Interviewer: The target is a GIY-YIG nuclease family protein from Salmonella enterica, and the binder is a 75-residue minibinder. What are the two sequences?

Designer: The target sequence is: MGLINELVYIIFMVMNVRFARTTGEKTYFNYIILCGGIIKIGRTANVNARLSELSFRLGIGCTLYSLFSYPSRQIACIAEKKAHEILKPYQTLPFNLKFGGSSEFFNVEPSIALSALAFTGGDIIYQHY
The starting binder is: DKELERQIFALIMEIRDILVGAGMSEARAEDIASNLFEQYEGLDTEEDAKEFKSAAQEVIRRLRAAVKKHNEENQ

Predicted complex (target, then binder):
Amino acid sequence: MGLINELVYIIFMVMNVRFARTTGEKTYFNYIILCGGIIKIGRTANVNARLSELSFRLGIGCTLYSLFSYPSRQIACIAEKKAHEILKPYQTLPFNLKFGGSSEFFNVEPSIALSALAFTGGDIIYQHY
Amino acid sequence: DKELERQIFALIMEIRDILVGAGMSEARAEDIASNLFEQYEGLDTEEDAKEFKSAAQEVIRRLRAAVKKHNEENQ
């Protein structure tokens, strides 16, 4: 109990205080990423970093299928939630992995996921094929 | 830079593993790691990324020291 709280305090003081940024007007993105036959739909400030992270954590090459831009993180989050609600019947868990966003994988054709995100009103800025 | 990014990812995963090894639930440790990945994603420059790497290394040193001290006190 005391040890865990101390560890969390260390992380908070070193990382969160140094690297917390609040930007209400920074462009943000929602993505559709292909991960070995299933897709992940999420948000990011930096799609290349996010793609690298997913590939690293899953141990497979992940590919960007589409990218939507939004005027702020808040708007991207709202659109992401709506798309996830639309796609909930297709929700799946990646094998043997639990990590942040593990509930955001879907066994669905990417074009259907694209339609769900397009319905949420972002500006499409990239689409594979 | 891809090597710097890979090193940062590995450090975040090491932090997660230390937390789990100290008795934190996997779900909670994963939430902390995910927050650190998001902080990294928000950085604008390579200089910020280098500072992030250095800070993550310091976190690991302090986490390991705290765990070691705790284990010695409970022998």
């Amino acid at each position: 109990m005391g040890l865990i709280n101390e560890l969390v305090y260390i992380i908070f003081m070193v990382m969160n205080v140094r690297f917390a940024r609040t930007t209400g007007e920074k462009t943000y993105f929602n993505y559709i990423i292909l991960c070995g036959g299933i897709i992940k739909i999420g948000r990011t400030a930096n799609v290349n970093a996010r793609l690298s992270e997913l590939s690293f954590r899953l141990g497979i090459g992940c590919t960007l299928y589409s990218l939507f831009s939004y005027p702020s993180r808040q708007i991207a989050c709202i659109a992401e939630k709506k798309a996830h609600e639309i796609l909930k019947p297709y929700q799946t868990l990646p094998f043997n992995l639990k990590f942040g966003g593990s509930s955001e994988f879907f066994n669905v054709e990417p074009s259907i996921a694209l339609s769900a995100l397009a319905f949420t009103g972002g500006d499409i800025i990239y689409q594979h094929y | 830079d891809k090597e710097l990014e890979r090193q940062i990812f590995a450090l975040i995963m090491e932090i997660r593993d230390i937390l789990v090894g100290a008795g934190m639930s996997e779900a909670r440790a994963e939430d902390i790691a995910s927050n650190l990945f998001e902080q990294y994603e928000g950085l604008d420059t390579e200089e910020d990324a280098k500072e992030f790497k250095s800070a993550a290394q310091e976190v690991i040193r302090r986490l390991r020291a705290a765990v070691k001290k705790h284990n010695e006190e409970n022998q």
Every structure here is computed, and each verdict on binding is a prediction model's confidence in the modelled interface, not a laboratory measurement.

Interviewer: Trial 1 is a single change, G to L at position 42 of the binder. What comes of it?

Designer: It is expected to help, so L42 is carried forward and the design that holds it becomes the incumbent. Position 42 is on helix 2. G42 only grazes the target's K26, while L42 comes near K26, Y28 and A45, though lightly. Glycine has no side chain to offer, so the likely gain is the added nonpolar surface.

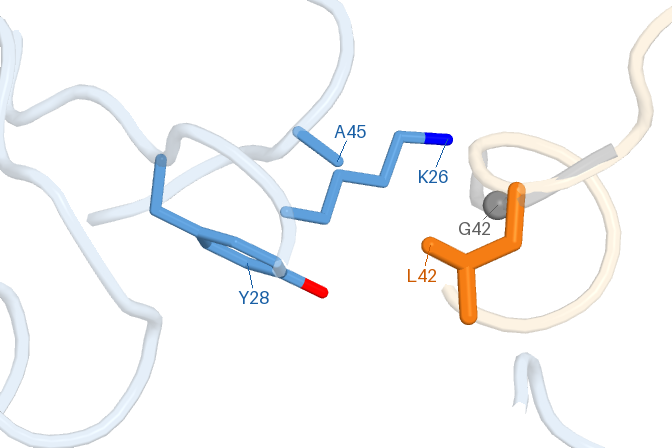
G to L at position 42, with the target's K26, Y28 and A45. Each close-up shows one of several predicted models, with close polar atoms joined by dashes; the text counts only contacts that most of the models share.

Interviewer: Trial 2 combines M to W at position 13, G to Y at position 23 and A to D at position 55. How does the set do?

Designer: The modelled interaction gets weaker, and the incumbent stays. On helix 1, W13 settles against the target's F56 and R57, which M13 only brushes. In the loop after it, Y23 has the same slight contact with I4 that G23 has. On helix 3, A55 sits against M15, R18 and F19; D55 gains a salt bridge with R18 and touches V14, but loses F19. A charge beside such nonpolar neighbors may be costly, though the three changes can't be separated.

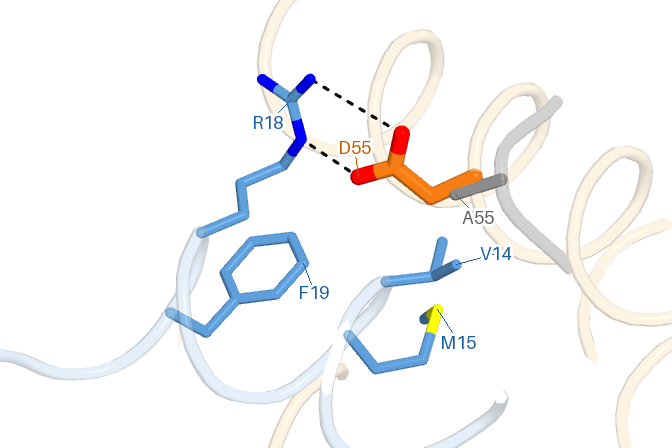
A to D at position 55, with the target's V14, M15, R18 and F19.

Interviewer: In trial 3, position 34 goes from S to D, position 39 from Q to M, and position 48 from D to E. What is the verdict?

Designer: Together they are expected to help, and all three join the incumbent. On helix 2, S34 has only a passing contact with the target's R57; D34 forms a salt bridge with it, despite sitting near the like-charged E53. Also on helix 2, Q39 gives up a hydrogen bond to N16, and M39 lies against M15, N16 and F19 instead. On helix 3, E48 makes a salt bridge with R21 that D48 does not. The new contacts suit a surface that mixes positive and nonpolar residues, but the credit is shared.

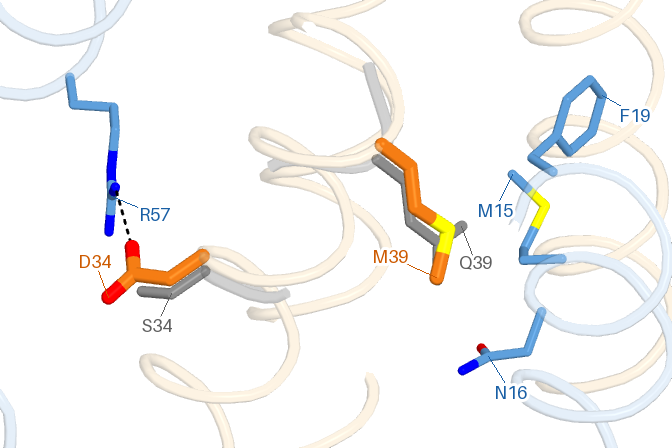
Q to M at position 39 and S to D at position 34, with the target's M15, N16, F19 and R57.

Interviewer: Trial 4 makes L to R at position 19, E to D at position 26 and E to S at position 38. Does the incumbent change?

Designer: No, the modelled interaction gets much weaker. In the incumbent, L19 on helix 1 rests on the target's L7 and I11. On helix 2, E26 lightly touches K98 and G100, while E38 has a hydrogen bond to Y28 and a salt bridge with R73. With the changes, the model no longer places the binder reliably, so the new contacts can't be read. Putting a charged arginine against L7 and I11 is a plausible cause, but losing the negative charge at position 38 is another.

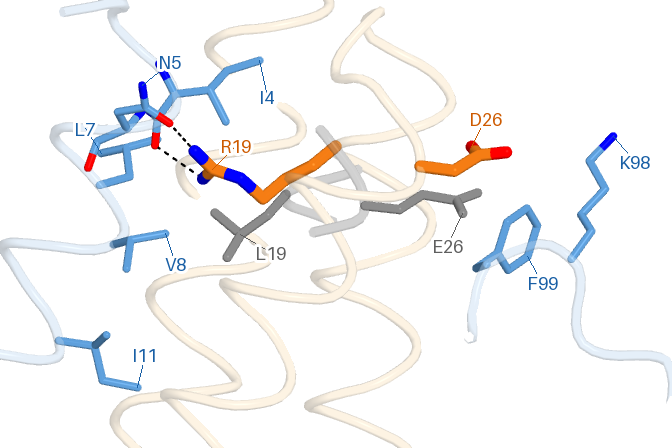
L to R at position 19 and E to D at position 26, with the target's I4, N5, L7, V8, I11, K98 and F99.

Interviewer: Trial 5 has one change, V to E at position 59. How does it fare?

Designer: It is expected to hurt, and V59 stays. This helix 3 residue lies against the target's V14 and M15. E59 touches more, reaching I10 and I11 as well, and it adds a hydrogen bond to the backbone of I11. Even so, the prediction falls, probably because a charged group is poorly suited to such nonpolar surroundings. A longer contact list is not always a better interface.

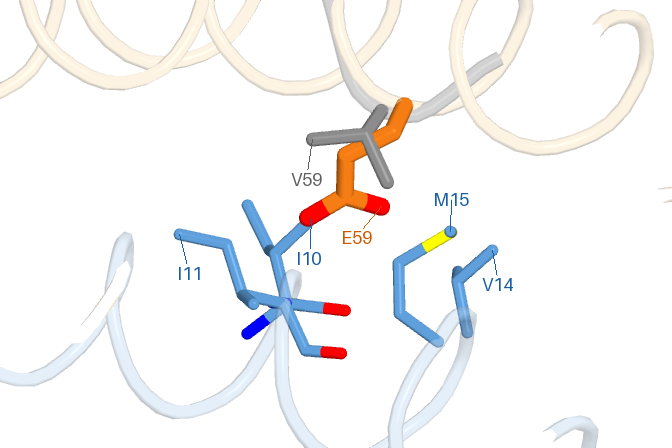
V to E at position 59, with the target's I10, I11, V14 and M15.

Interviewer: Trial 6 brings R to F at position 6, E to K at position 48 and L to M at position 63. Where does that leave the design?

Designer: Behind the incumbent, with a weaker modelled interaction. On helix 1, R6 rests against the target's F56, and F6 does little more than graze it. On helix 3, K48 loses the salt bridge that E48 has with R21. Also on helix 3, M63 keeps all of L63's neighbors: L7, I10 and I11. The charge reversal at position 48 is a reasonable suspect, since lysine cannot pair with arginine, but the trial does not isolate it.

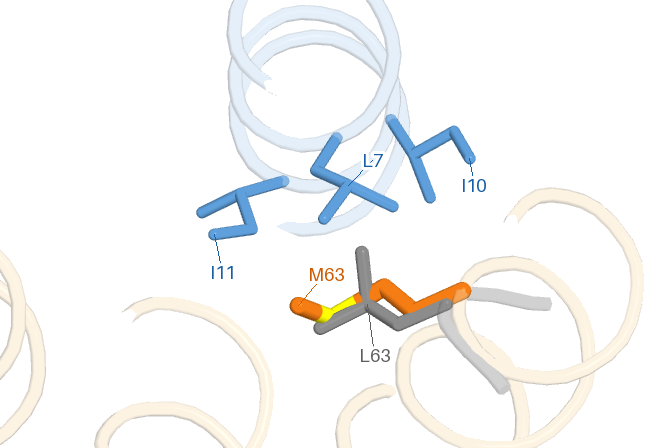
L to M at position 63, with the target's L7, I10 and I11.

Interviewer: Trial 7 makes E to D at position 30, L to M at position 42 and E to D at position 48. What happens?

Designer: The set is expected to hurt, so none of it is kept. On helix 2, E30 has a salt bridge with the target's R57 and lies on F99; D30 loses the salt bridge, though it touches K98, F99 and G100. By now L42 is in firm contact with R21, T23, K26, Y28 and A45, and M42 keeps only R21. On helix 3, D48 loses E48's salt bridge with R21. Aspartate has the same charge as glutamate but is shorter, which may explain both lost salt bridges.

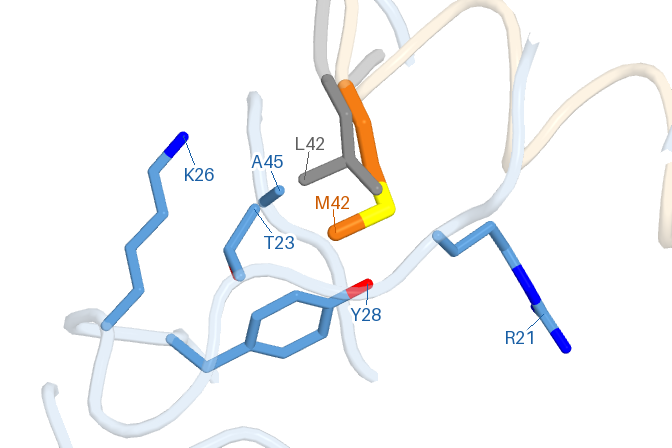
L to M at position 42, with the target's R21, T23, K26, Y28 and A45.

Interviewer: Trial 8 takes F to Y at position 37, M to W at position 39 and A to K at position 56. And the result?

Designer: The modelled interaction gets much weaker, and the incumbent stands. On helix 2, Y37 keeps F37's contacts with the target's E53 and R57, and W39 keeps M15 and F19 but drops N16. On helix 3, K56 lies against M15, which A56 only brushes. Elsewhere, L42 loses K26 and Y28, and A55 loses M15. These shifts don't account for so large a drop; the bulk of W39 may be part of it, but that is a guess.

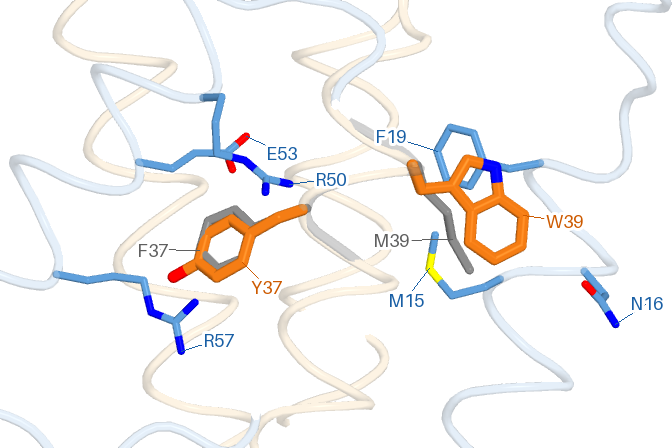
M to W at position 39 and F to Y at position 37, with the target's M15, N16, F19, R50, E53 and R57.

Interviewer: Trial 9 puts Y for F at position 9, A for L at position 19 and S for R at position 28. How does it compare?

Designer: It compares poorly: the prediction is for weaker binding, and the incumbent is unchanged. On helix 1, Y9 keeps F9's contacts with the target's S52, E53 and F56. L19 rests on L7 and I11, whereas A19 has only faint contact with I4 and L7. On helix 2, R28 lightly touches I4, N5 and V8, and S28 reaches nothing steadily. The smaller nonpolar surface at position 19 is a likely contributor, though not a proven one.

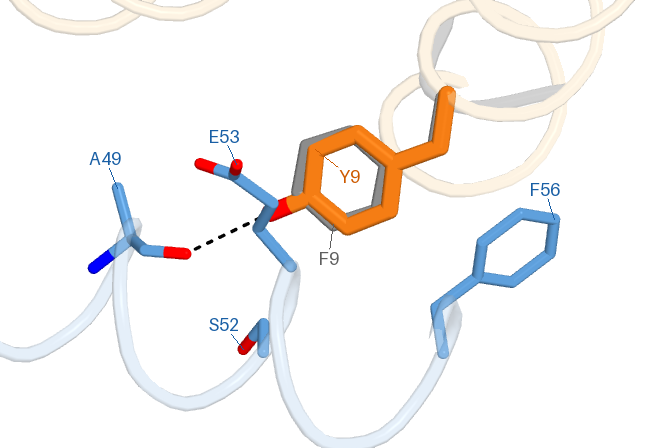
F to Y at position 9, with the target's A49, S52, E53 and F56.

Interviewer: In trial 10, E becomes K at position 26, R becomes K at position 28, and E becomes L at position 41. Is that an advance?

Designer: No, these changes are expected to hurt. All three are on helix 2. E41 has a hydrogen bond to the target's T44 and touches N46 and R50, although it also sits near the like-charged E53. L41 lies on A49 and R50 and has no hydrogen bond. K26 and K28 both lose the slight contacts of the residues they replace. Leucine cannot replace the polar and charged interactions open to E41, which may be part of the cost.

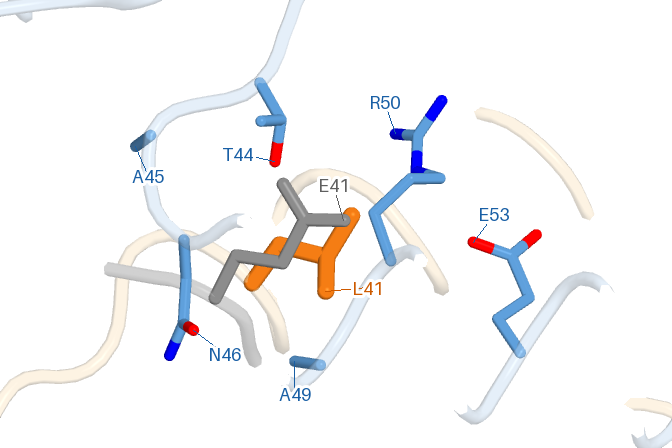
E to L at position 41, with the target's T44, A45, N46, A49, R50 and E53.

Interviewer: Trial 11 is R to Y at position 62, alone. What does it do?

Designer: Next to nothing: the prediction is about level, and the incumbent keeps R62. On helix 3, both side chains lie against the target's I10 and V14. Arginine's long carbon chain and tyrosine's ring can probably each cover that nonpolar patch.

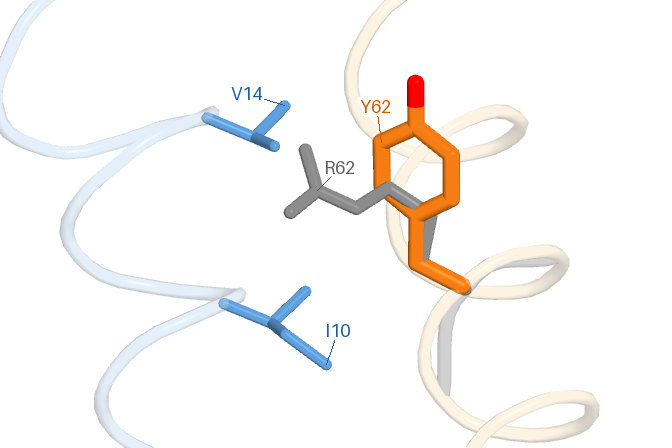
R to Y at position 62, with the target's I10 and V14.

Interviewer: Trial 12 is another single change, E to T at position 5. What is the outcome?

Designer: The modelled interaction gets weaker, so E5 stays. On helix 1, E5 has only slight contact with the target's A49 and S52, while T5 touches both more firmly. The local contacts therefore don't explain the result. Elsewhere, D34 loses its salt bridge with R57 and F9 loses S52, which may matter more.

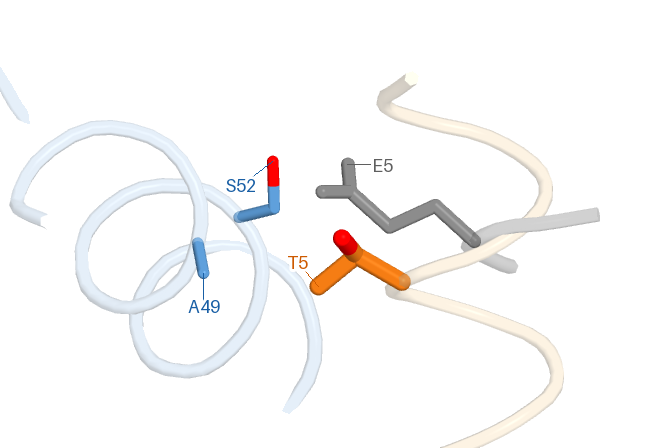
E to T at position 5, with the target's A49 and S52.

Interviewer: Trial 13 enlarges three side chains on helix 3: F to Y at position 52, V to Y at position 59 and L to F at position 63. What follows?

Designer: Together they are expected to hurt, and the incumbent remains. Y52 keeps the target's M15 and F19, Y59 adds I10 to V14 and M15, and F63 keeps L7, I10 and I11. Away from the changes, M39 loses F19 and V67 loses L7. The direct contacts look as good as before, so they give no clear reason; crowding by the larger side chains is one possibility.

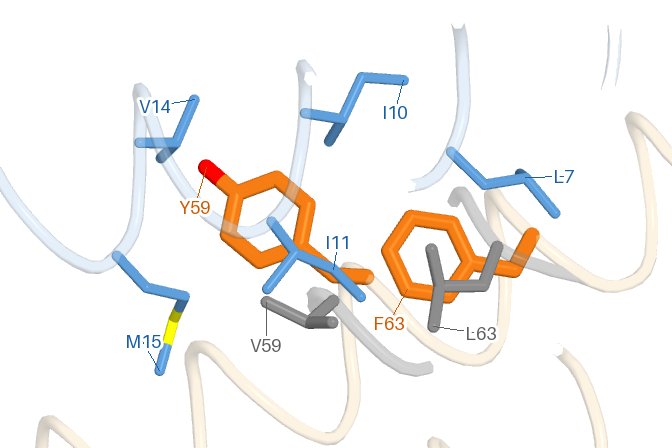
V to Y at position 59 and L to F at position 63, with the target's L7, I10, I11, V14 and M15.

Interviewer: Trial 14 tries E to W at position 41, L to I at position 43 and A to Y at position 66. Does the incumbent hold?

Designer: It holds easily, because the modelled interaction gets far weaker. On helix 2, W41 keeps the target's R50 and gains a hydrogen bond to E53, but loses T44 and N46. In the next loop, I43 sits more firmly on F19 than L43 does. On helix 3, Y66 presses on L3, E6, L7 and I10, which A66 only skims. Meanwhile L42 loses T23, K26 and Y28. Trading E41's negative charge for a bulky ring may be harmful next to R50, but the other changes could share the blame.

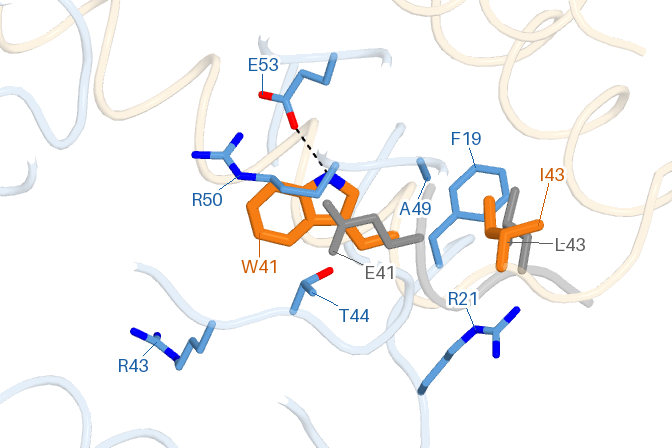
E to W at position 41 and L to I at position 43, with the target's F19, R21, R43, T44, A49, R50 and E53.

Interviewer: Trial 15 combines E to M at position 3, A to G at position 27 and L to V at position 36. What does the model say?

Designer: The set is expected to help, and all three changes enter the incumbent. The direct contacts hardly say why. On helix 1, neither E3 nor M3 reaches the target steadily. On helix 2, G27 has the same faint touch on G100 as A27, and V36 has a looser hold on M15 than L36, with light contact to I11. Elsewhere, D34 moves its salt bridge from R57 to R50 and is no longer close to E53, while A10 now meets F56. Those shifts may help, but no single change can be credited.

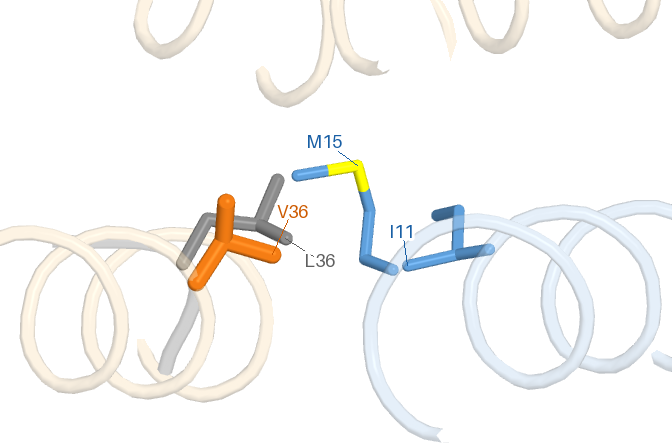
L to V at position 36, with the target's I11 and M15.

Interviewer: Trial 16 makes R to K at position 16, D to S at position 34 and E to D at position 38. How does it turn out?

Designer: Much weaker in the model, so the incumbent stays. On helix 1, R16 lies against the target's F99, while K16 ends up near the like-charged R57. On helix 2, S34 has no steady contact in place of D34's salt bridge with R50. D38 keeps a salt bridge with R73 but exchanges R43 for R50. Losing the negative charge at position 34 probably contributes, though the trial can't separate it from the rest.

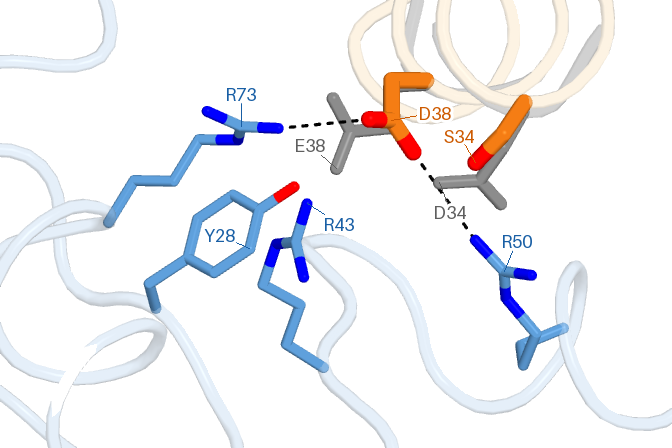
E to D at position 38 and D to S at position 34, with the target's Y28, R43, R50 and R73.

Interviewer: That is the last trial. Which design is the overall best?

Designer: The incumbent from trial 15. It carries M3, G27, D34, V36, M39, L42 and E48, and its predicted binding is far stronger than the starting design's. Its sequence is: DKMLERQIFALIMEIRDILVGAGMSEGRAEDIADNVFEMYELLDTEEEAKEFKSAAQEVIRRLRAAVKKHNEENQ

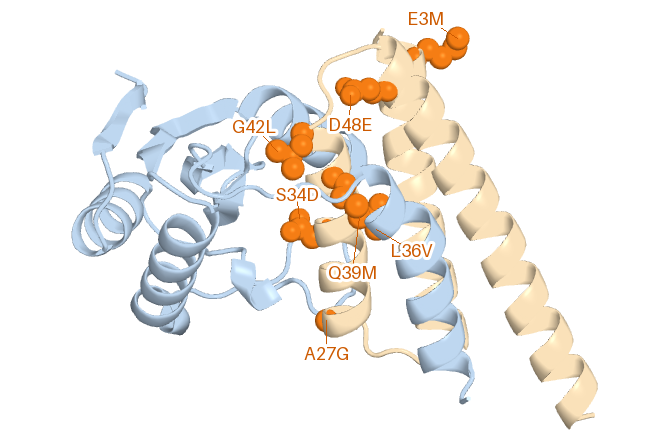
The whole final complex, with the target in pale blue, the binder in pale orange, and the side chains that differ from the start as orange spheres.

Interviewer: So what does this target want from a binder?

Designer: The predictions favor a nonpolar core with negative charges placed around it. For the core, L19, V59 and L63 face the target's L7, I10, I11, V14 and M15, while M39, F52 and A55 cover M15 and F19. These positions call for nonpolar side chains that fit. The clearest evidence is at position 59, where glutamate alone weakens the prediction. Arginine or alanine at 19, aspartate at 55 and tryptophan at 39 also appear only in weaker sets, but always with other changes.

Around that core, the target offers R21, R43, R50 and R73, and the best design answers with E48, E38, D34 and E41. Negative side chains look favored there, and length seems to matter: glutamate does better than aspartate at 48 in the sets tried, and aspartate at 38 appears only in a much weaker one. E41 also has a hydrogen bond to T44, and neither leucine nor tryptophan does well there, again in mixed sets.

At position 42, leucine is the safest lesson, since it helps on its own. Position 62 is tolerant, with arginine and tyrosine about equal. E5 is worth keeping even though its contacts don't show why.

What to avoid, then, is charge within the nonpolar core, loss of the negative charges facing the arginines, and extra bulk added just to gain contacts. Several changes here touch more of the target and are still predicted to bind less well.